Nanobody design against a Capnocytophaga virulence protein

The target is a virulence protein from Capnocytophaga, possibly a single domain of it.

Target sequence: MFAVSFDFSISDLKEYYGDPYHKAYFDMRNIMVKYGFVWIQGSTYVTRNEDMSVLFDLFKELSQTEWVSKSIRDIRAFEMKNWSNFTRQVRNE

Starting nanobody, numbered sequentially along the chain: QVQLQESGGGLVQAGGSLRLSCAASGGSIDAIMSAWFRQAPGKAREFAAGILQSTGSADYEDSVKGRFTISRDNAKNTMYLQMNSLKPEDTAVYYCAAVQFYSREGVKPFRFKLYWGKGTQVTVSS

Predicted starting complex, target first:
Amino acid sequence: MFAVSFDFSISDLKEYYGDPYHKAYFDMRNIMVKYGFVWIQGSTYVTRNEDMSVLFDLFKELSQTEWVSKSIRDIRAFEMKNWSNFTRQVRNE
Amino acid sequence: QVQLQESGGGLVQAGGSLRLSCAASGGSIDAIMSAWFRQAPGKAREFAAGILQSTGSADYEDSVKGRFTISRDNAKNTMYLQMNSLKPEDTAVYYCAAVQFYSREGVKPFRFKLYWGKGTQVTVSS
């Protein structure tokens, strides 16, 4: 499955997205969901779609979305076999 | 200005082979992903093959799987598409594409960008 993780510059969000800049994270989520990505943690999203074309289509839209392209500090894509949530186990719940 | 340029297209008989190349000019592209797309007459531009920079992992459209091989020479900053066992249905304009992200100095100016080549014609005669 593919994963995408990103980081915004908050000063750039305030400049290129505007206020409230927190809404940018919801708008980004809406873009990610459109391409079949689901949120897992922080700014990390995954899809079980095995077609690499979905990554390309996502990055095409992100690059064409001016406030994203001007505000992104770091964005990475990688393949992963599986993931698990161990929060309860680490907390001894 | 950085541009992608394809080469290696042409006319070939069915069952033949071609090797397409995609190189950057006017600078370098530190791509996180590169791909080949194709557009047959009267059809939309469609994904044919892609490669992740970080792992070298490749993926292919089902109709070309086993016949096409995407590769990248990082030293030459060049991507290739080896096309074997060509069919008339492979006739299309082939475009290379690259997604760049450059995070180190990339706070400013903009560093996230999609690049397209101008296309190269591949014609497969029966």
């Amino acid at each position: 499955m593919f994963a995408v993780s990103f980081d915004f510059s908050i000063s750039d969000l305030k400049e290129y997205y505007g206020d409230p800049y927190h809404k940018a994270y919801f708008d980004m989520r809406n873009i990610m969901v459109k391409y079949g990505f689901v949120w897992i943690q922080g700014s990390t999203y995954v899809t079980r779609n095995e077609d690499m074309s979905v990554l390309f289509d996502l990055f095409k839209e992100l690059s064409q979305t001016e406030w994203v392209s001007k505000s992104i500090r770091d964005i990475r894509a990688f393949e992963m076999k599986n993931w698990s949530n161990f929060t309860r186990q680490v907390r001894n719940e | 200005q950085v541009q992608l340029q394809e080469s290696g297209g042409g006319l070939v008989q069915a069952g033949g082979s071609l090797r397409l190349s995609c190189a950057a000019s006017g600078g370098s592209i530190d791509a996180i992903m590169s791909a080949w797309f194709r557009q047959a007459p009267g059809k939309a531009r469609e994904f044919a093959a892609g490669i992740l920079q970080s792992t070298g992992s490749a993926d292919y459209e089902d109709s070309v799987k086993g016949r096409f091989t995407i590769s990248r020479d990082n030293a030459k900053n060049t991507m290739y598409l080896q096309m074997n066992s060509l069919k008339p249905e492979d006739t299309a304009v082939y475009y290379c594409a690259a997604v760049q992200f450059y995070s180190r100095e990339g706070v400013k100016p903009f560093r996230f960008k999609l690049y397209w080549g101008k296309g190269t014609q591949v014609t497969v005669s029966s």

All structures here are computer models, and the binding outcomes are predicted from them rather than measured.

1. V99L/F101I/L114I, all in CDR3, is predicted to weaken binding relative to the starting nanobody. Each change swaps one hydrophobic side chain for another. Neither sequence settles into a reliable position on the target, so there are no contacts to explain the difference. The starting sequence remains the template.

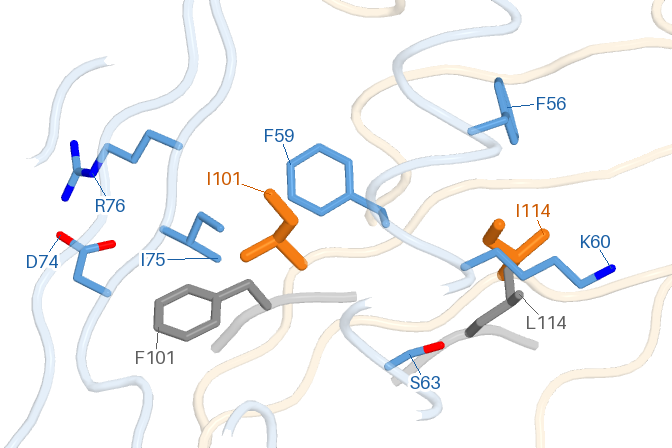
F101I and L114I near target Phe56, Phe59 and Ile75, with old side chains in gray, new ones in orange and target residues in blue. Dashes in these pictures mark polar contacts in a single prediction; the text follows the consensus of the predictions, so the two can differ.

2. V99I/F110H, also in CDR3, is predicted to strengthen binding. The nanobody now docks in a defined way. Ile99 lies against Phe56 and Phe59 on a target helix, while His110 hydrogen-bonds to target Ser69 and rests on Lys70. Isoleucine offers the aromatic rings one more carbon than valine does, and histidine has polar atoms that phenylalanine lacks. Either could matter, and both enter the template.

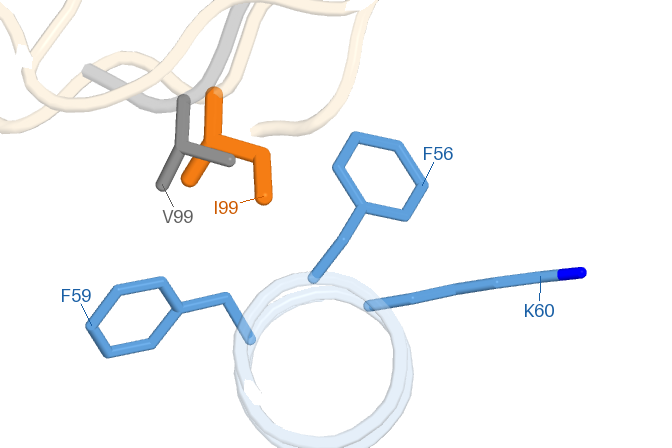
V99I beside target Phe56, Phe59 and Lys60.

3. I32M/A58G, in CDR1 and CDR2, is predicted to weaken binding sharply. In the template, Ile32 sits against target Phe59 and Ala58 just grazes target Met52, but the variant has no dependable binding mode. Methionine is more flexible than isoleucine and glycine loosens the backbone, so either may unsettle the loops. The pair is dropped.

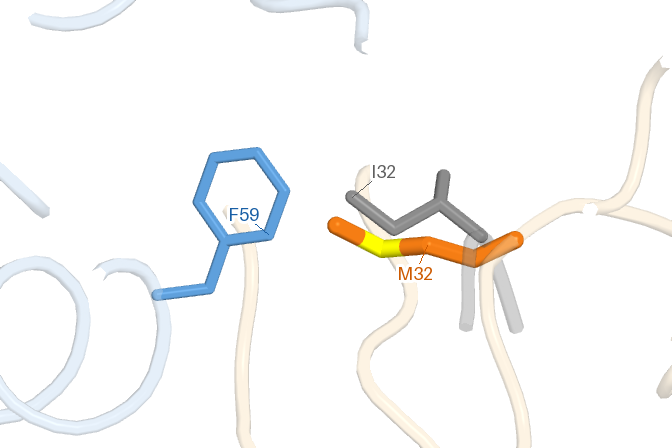
I32M next to target Phe59.

4. With I32M/F101W/R111Q, predicted binding is again much weaker, and the docking becomes uncertain. Besides Ile32, this alters two CDR3 contacts: Phe101 covers target residues Ile72 to Ile75, and Arg111 leans on Ile72 while its backbone pairs with that of Ser69. Tryptophan may be too bulky, and glutamine gives up charge and reach. I32M is shared with the previous trial, which makes it a suspect without isolating it. The template stays.

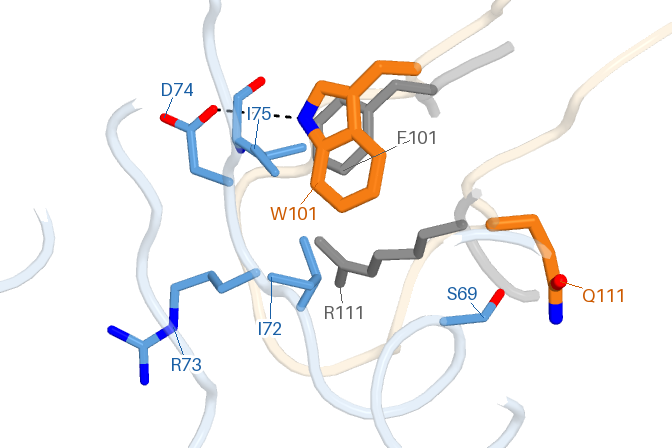
F101W and R111Q with target Ser69 and Ile72 to Ile75.

5. F112L, a single CDR3 change, is predicted to strengthen binding greatly. Phe112 contacts target Phe59, Leu62, Ser63 and Ser69, with a backbone hydrogen bond to Ser69. Leu112 keeps the packing on Leu62, Ser63 and Ser69 and gives up the rest, so added contacts do not explain the gain. A smaller, nonaromatic side chain may simply let the loop sit more comfortably against the helices. Leu112 joins the template.

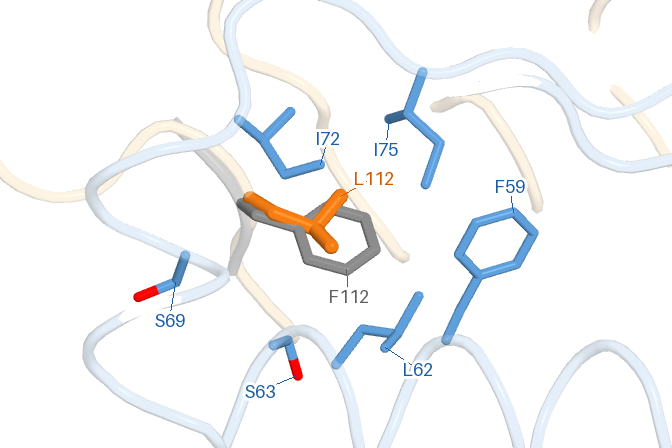
F112L among target Phe59, Leu62, Ser63 and Ser69.

6. P109W/H110V/R111W is predicted to weaken binding severely. In the template, Pro109 and His110 rest on target Lys70, His110 and Arg111 both hydrogen-bond to Ser69, and Arg111 also bonds to the backbone of Ile72 and Arg73. The variant cannot be placed with any confidence. Large hydrophobic groups probably make poor substitutes in a stretch so rich in polar contacts, and none of them is kept.

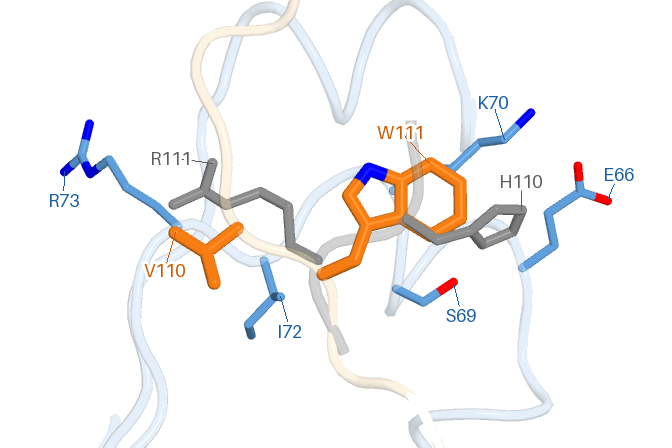
R111W and H110V near target Ser69, Lys70, Ile72 and Arg73.

7. I51L/F101T leaves predicted binding about the same. CDR2 residue 51 only brushes target Met52 in either form. Thr101 loses most of the phenylalanine's contact with Ile72 to Ile75, and Arg111 loses its hydrogen bond to the Ile72 backbone. The binder's Leu52 shifts from target Met52 and Leu55 toward Ala77 and Phe78. The ring at 101 seems dispensable, although that shift could be compensating. The template is unchanged.

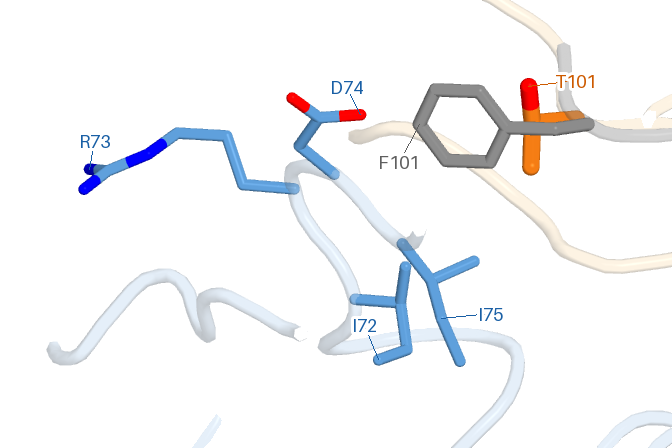
F101T beside target Ile72, Arg73, Asp74 and Ile75.

8. G50L in CDR2 is predicted to weaken binding substantially. Gly50 hardly reaches target Met52, whereas Leu50 presses on both Met52 and Phe56. Its neighbors pay for this: the binder's Met33 and Phe47 lose Met52, and its Leu52 loses Phe2, though Met33 gains Phe59. Glycine probably leaves the room that the target's methionine needs to nestle among the other side chains. Gly50 stays.

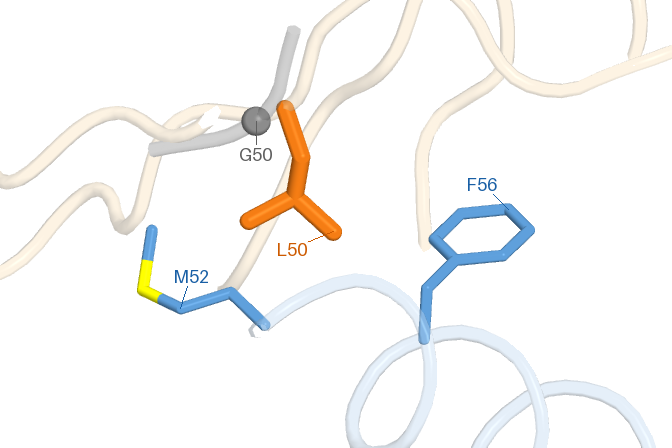
G50L against target Met52 and Phe56.

9. I99W/K113L brings a large predicted weakening of binding. Trp99 retains target Phe56 and Phe59, reaches Lys60, and hydrogen-bonds to Ser63 and the Phe59 backbone. Leu113 loses the lysine's faint touch on Ser63. Around them the interface rearranges: the binder's Ile32 loses Phe59, Met33 trades Met52 for Phe59, and Phe37 moves from Phe56 to Lys60 as Phe47 picks up Phe56. The bulky indole may be displacing the helix despite its extra contacts. Both changes are discarded.

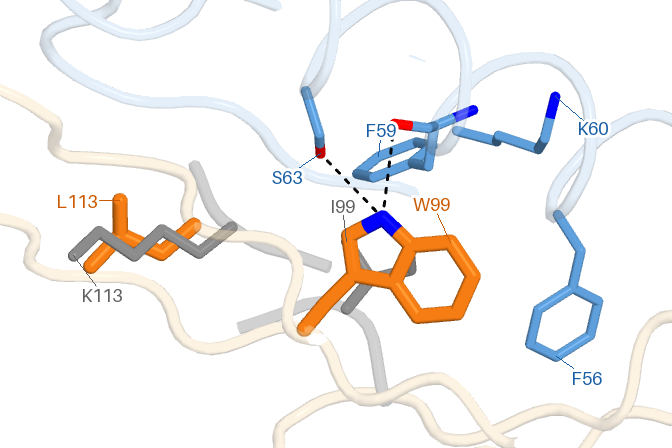
I99W and K113L with target Phe56, Phe59, Lys60 and Ser63.

10. T55D/S57A/F101V is predicted to strengthen binding. In CDR2, Thr55 has no lasting contact, but Asp55 lies against target Phe78 and hydrogen-bonds to the Glu79 backbone. Ala57 replaces the serine's hydrogen bond to Glu79 with simple packing. Val101 only skims Ile72 to Ile75, and Arg111 loses its bond to the Ile72 backbone. Meanwhile the binder's Ile32 gains Ile75, Met33 gains Phe59 and Leu52 gains Ala77. CDR1 and CDR2 may now sit better along the target strand, but the credit cannot be divided. All three go into the template.

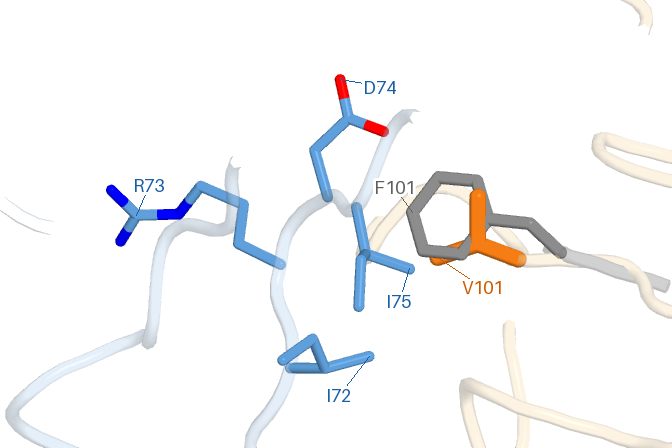
F101V alongside target Ile72 to Ile75.

11. For D55N/P109W/R111D, the prediction is much weaker binding. The template's Arg111 forms a salt bridge with target Asp12, pairs its backbone with Ser69 and rests on Ile72. Asp111 has none of these and brings a negative charge toward an acidic residue. Trp109 keeps only a trace of the proline's contact with Tyr16 and loses Lys70, while Asn55 loses Phe78 and the Glu79 hydrogen bond. The binder's Ile32 newly reaches Arg76. Charge reversal is a plausible cause, though all three sites suffer, and the template stands.

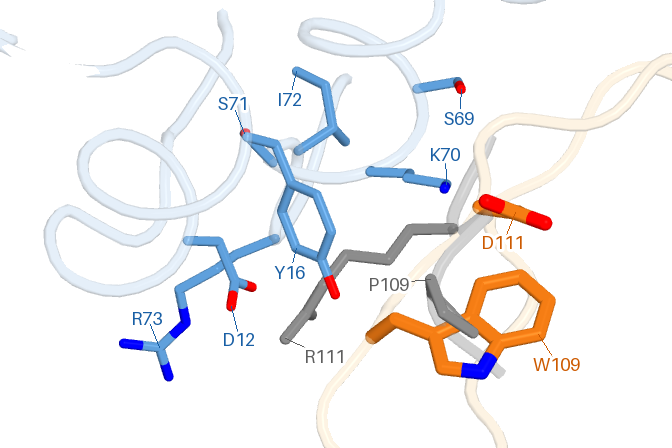
R111D and P109W near target Asp12, Tyr16, Ser69, Lys70 and Ile72.

12. K113L alone makes no appreciable difference to predicted binding. Lysine and leucine both merely graze target Ser63, so this CDR3 position seems to contribute little. That points to Trp99 as the likely problem in trial 9. The template keeps Lys113.

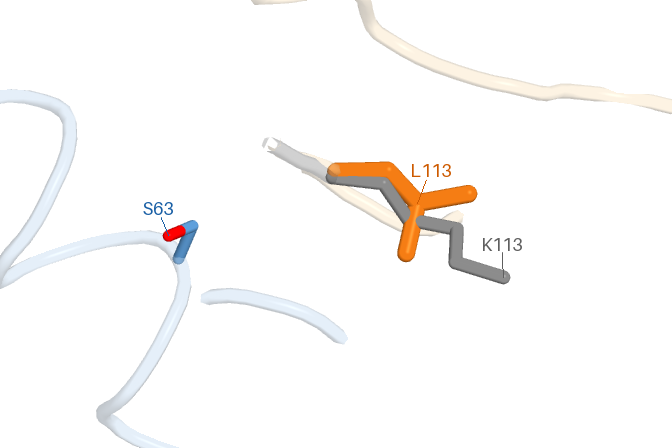
K113L near target Ser63.

13. P109R/K113L is also predicted to bind about as well as the template. Arg109 exchanges the proline's packing on target Tyr16 and Lys70 for a salt bridge with Glu15 and a hydrogen bond to Tyr16. The binder's His110 gains Arg73, and Leu113 stays marginal. Exposed salt bridges compete with water, so this one may only repay the lost packing. Neither change is carried forward.

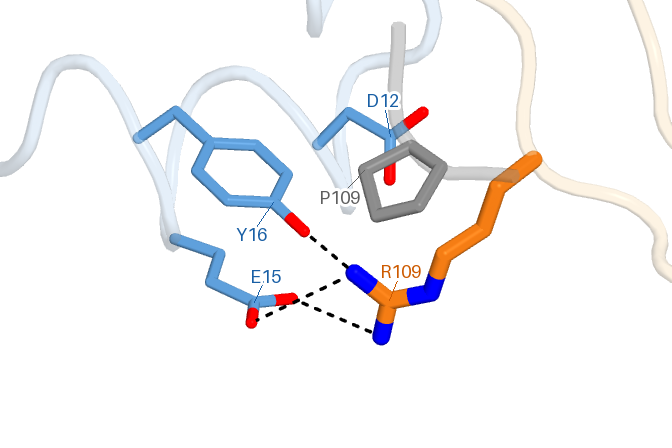
P109R with target Asp12, Glu15 and Tyr16, the old binder overlaid on the new pose.

14. Q100V has essentially no effect on predicted binding. Although this CDR3 residue sits next to Ile99, neither glutamine nor valine makes a persistent contact with the target. The added hydrophobic surface appears to have no partner, and Gln100 stays.

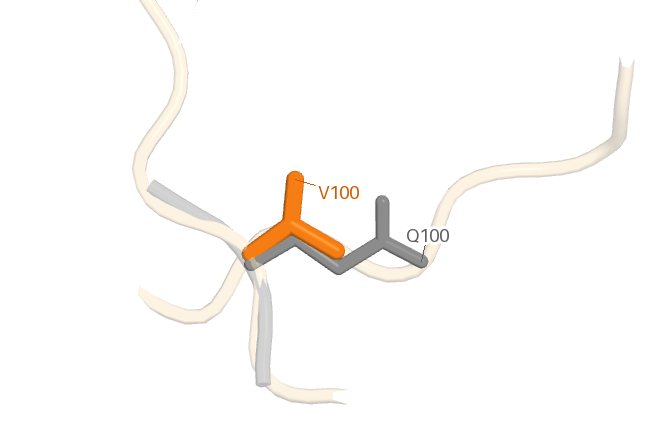
Q100V, with no target residue close enough to draw.

15. P109V/R111I is predicted to weaken binding markedly. Ile111 loses the salt bridge to target Asp12, the backbone pairing with Ser69 and the contact with Ile72. Val109 only brushes Tyr16 and Lys70, while the binder's His110 picks up Arg73. Since proline could be replaced in trial 13, losing Arg111 is the likelier cause, although valine is never tested alone. The template is retained.

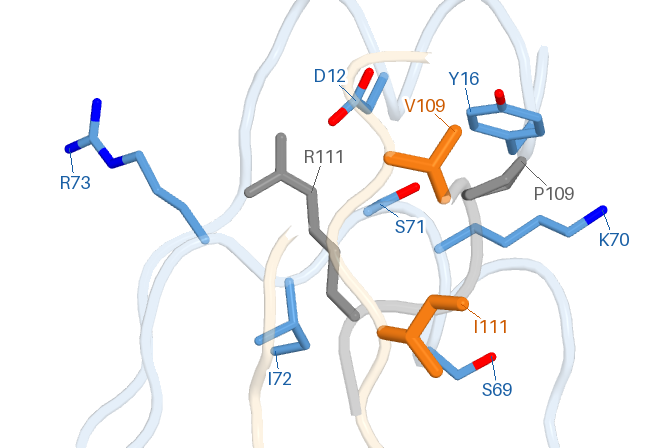
R111I and P109V near target Asp12, Tyr16, Ser69, Lys70 and Ile72.

16. With I32V, predicted binding holds steady. Valine contacts target Phe59 and Ile75 just as isoleucine does, suggesting that either compact, branched side chain serves at this CDR1 position. The template keeps Ile32.

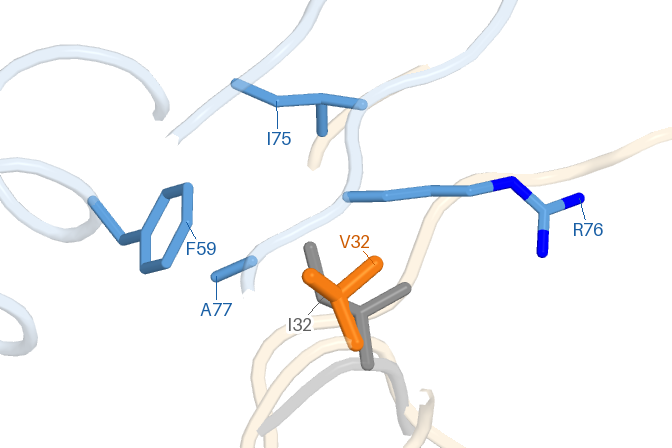
I32V beside target Phe59 and Ile75.

17. I32V/R104N/P109R neither strengthens nor weakens predicted binding noticeably. Val32 keeps target Phe59 and Ile75 and adds Arg76, while CDR3 residue 104 has no stable contact in either form. This time Arg109 finds no lasting partner, which casts doubt on its salt bridge in trial 13. The binder's Ser54 also loses a hydrogen bond to the Ala77 backbone. These contacts appear peripheral, and the changes are not adopted.

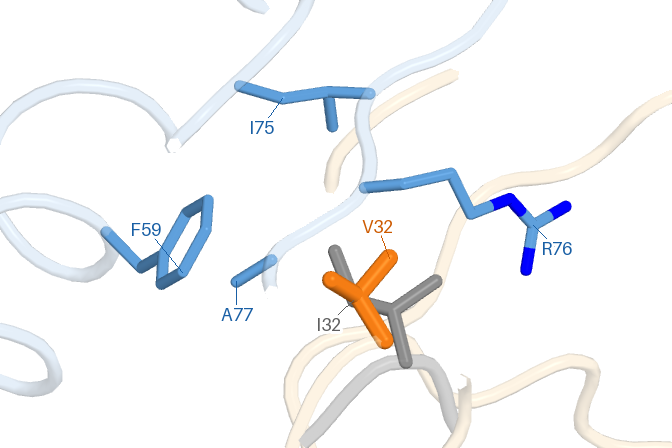
I32V with target Phe59, Ile75, Arg76 and Ala77.

The best design overall is the template from trial 10, carrying T55D/S57A/V99I/F101V/F110H/F112L. It has a confidently modeled interface and is predicted to bind far more strongly than the starting nanobody.

Final sequence: QVQLQESGGGLVQAGGSLRLSCAASGGSIDAIMSAWFRQAPGKAREFAAGILQSDGAADYEDSVKGRFTISRDNAKNTMYLQMNSLKPEDTAVYYCAAIQVYSREGVKPHRLKLYWGKGTQVTVSS

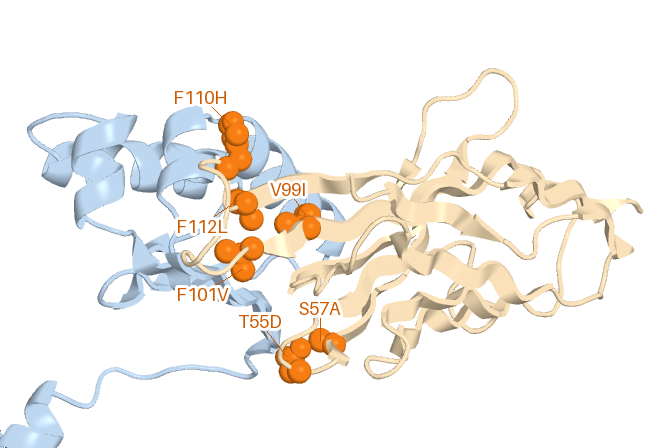
The final complex, with the target in pale blue, the binder in pale orange and side chains that differ from the start as orange spheres.

The predictions favor a binder that covers the target's hydrophobic helix face, Met52, Leu55, Phe56 and Phe59, with closely fitted nonpolar side chains. Here the binder supplies Met33, Leu52, Ile99 and Leu114, along with framework Phe37, Phe47 and Trp116. Isoleucine or valine suits position 32, and leucine is strongly preferred to phenylalanine at 112, against target Leu62 and Ser63.

At the edges, the favored designs use polar contacts. Binder His110 hydrogen-bonds to target Ser69, Arg111 pairs with Asp12 and the Ser69 backbone, and Asp55 reaches the Glu79 backbone. Every variant lacking Arg111 is predicted to bind much more weakly, though each has other changes too.

The predictions argue against filling the space at binder Gly50, putting tryptophan at 99, or making 111 acidic or hydrophobic. The substitutions tried at 100, 104 and 113 offer no predicted gain. On this target, side chains that leave room for their neighbors tend to do better in the models than bulkier ones that add contacts of their own.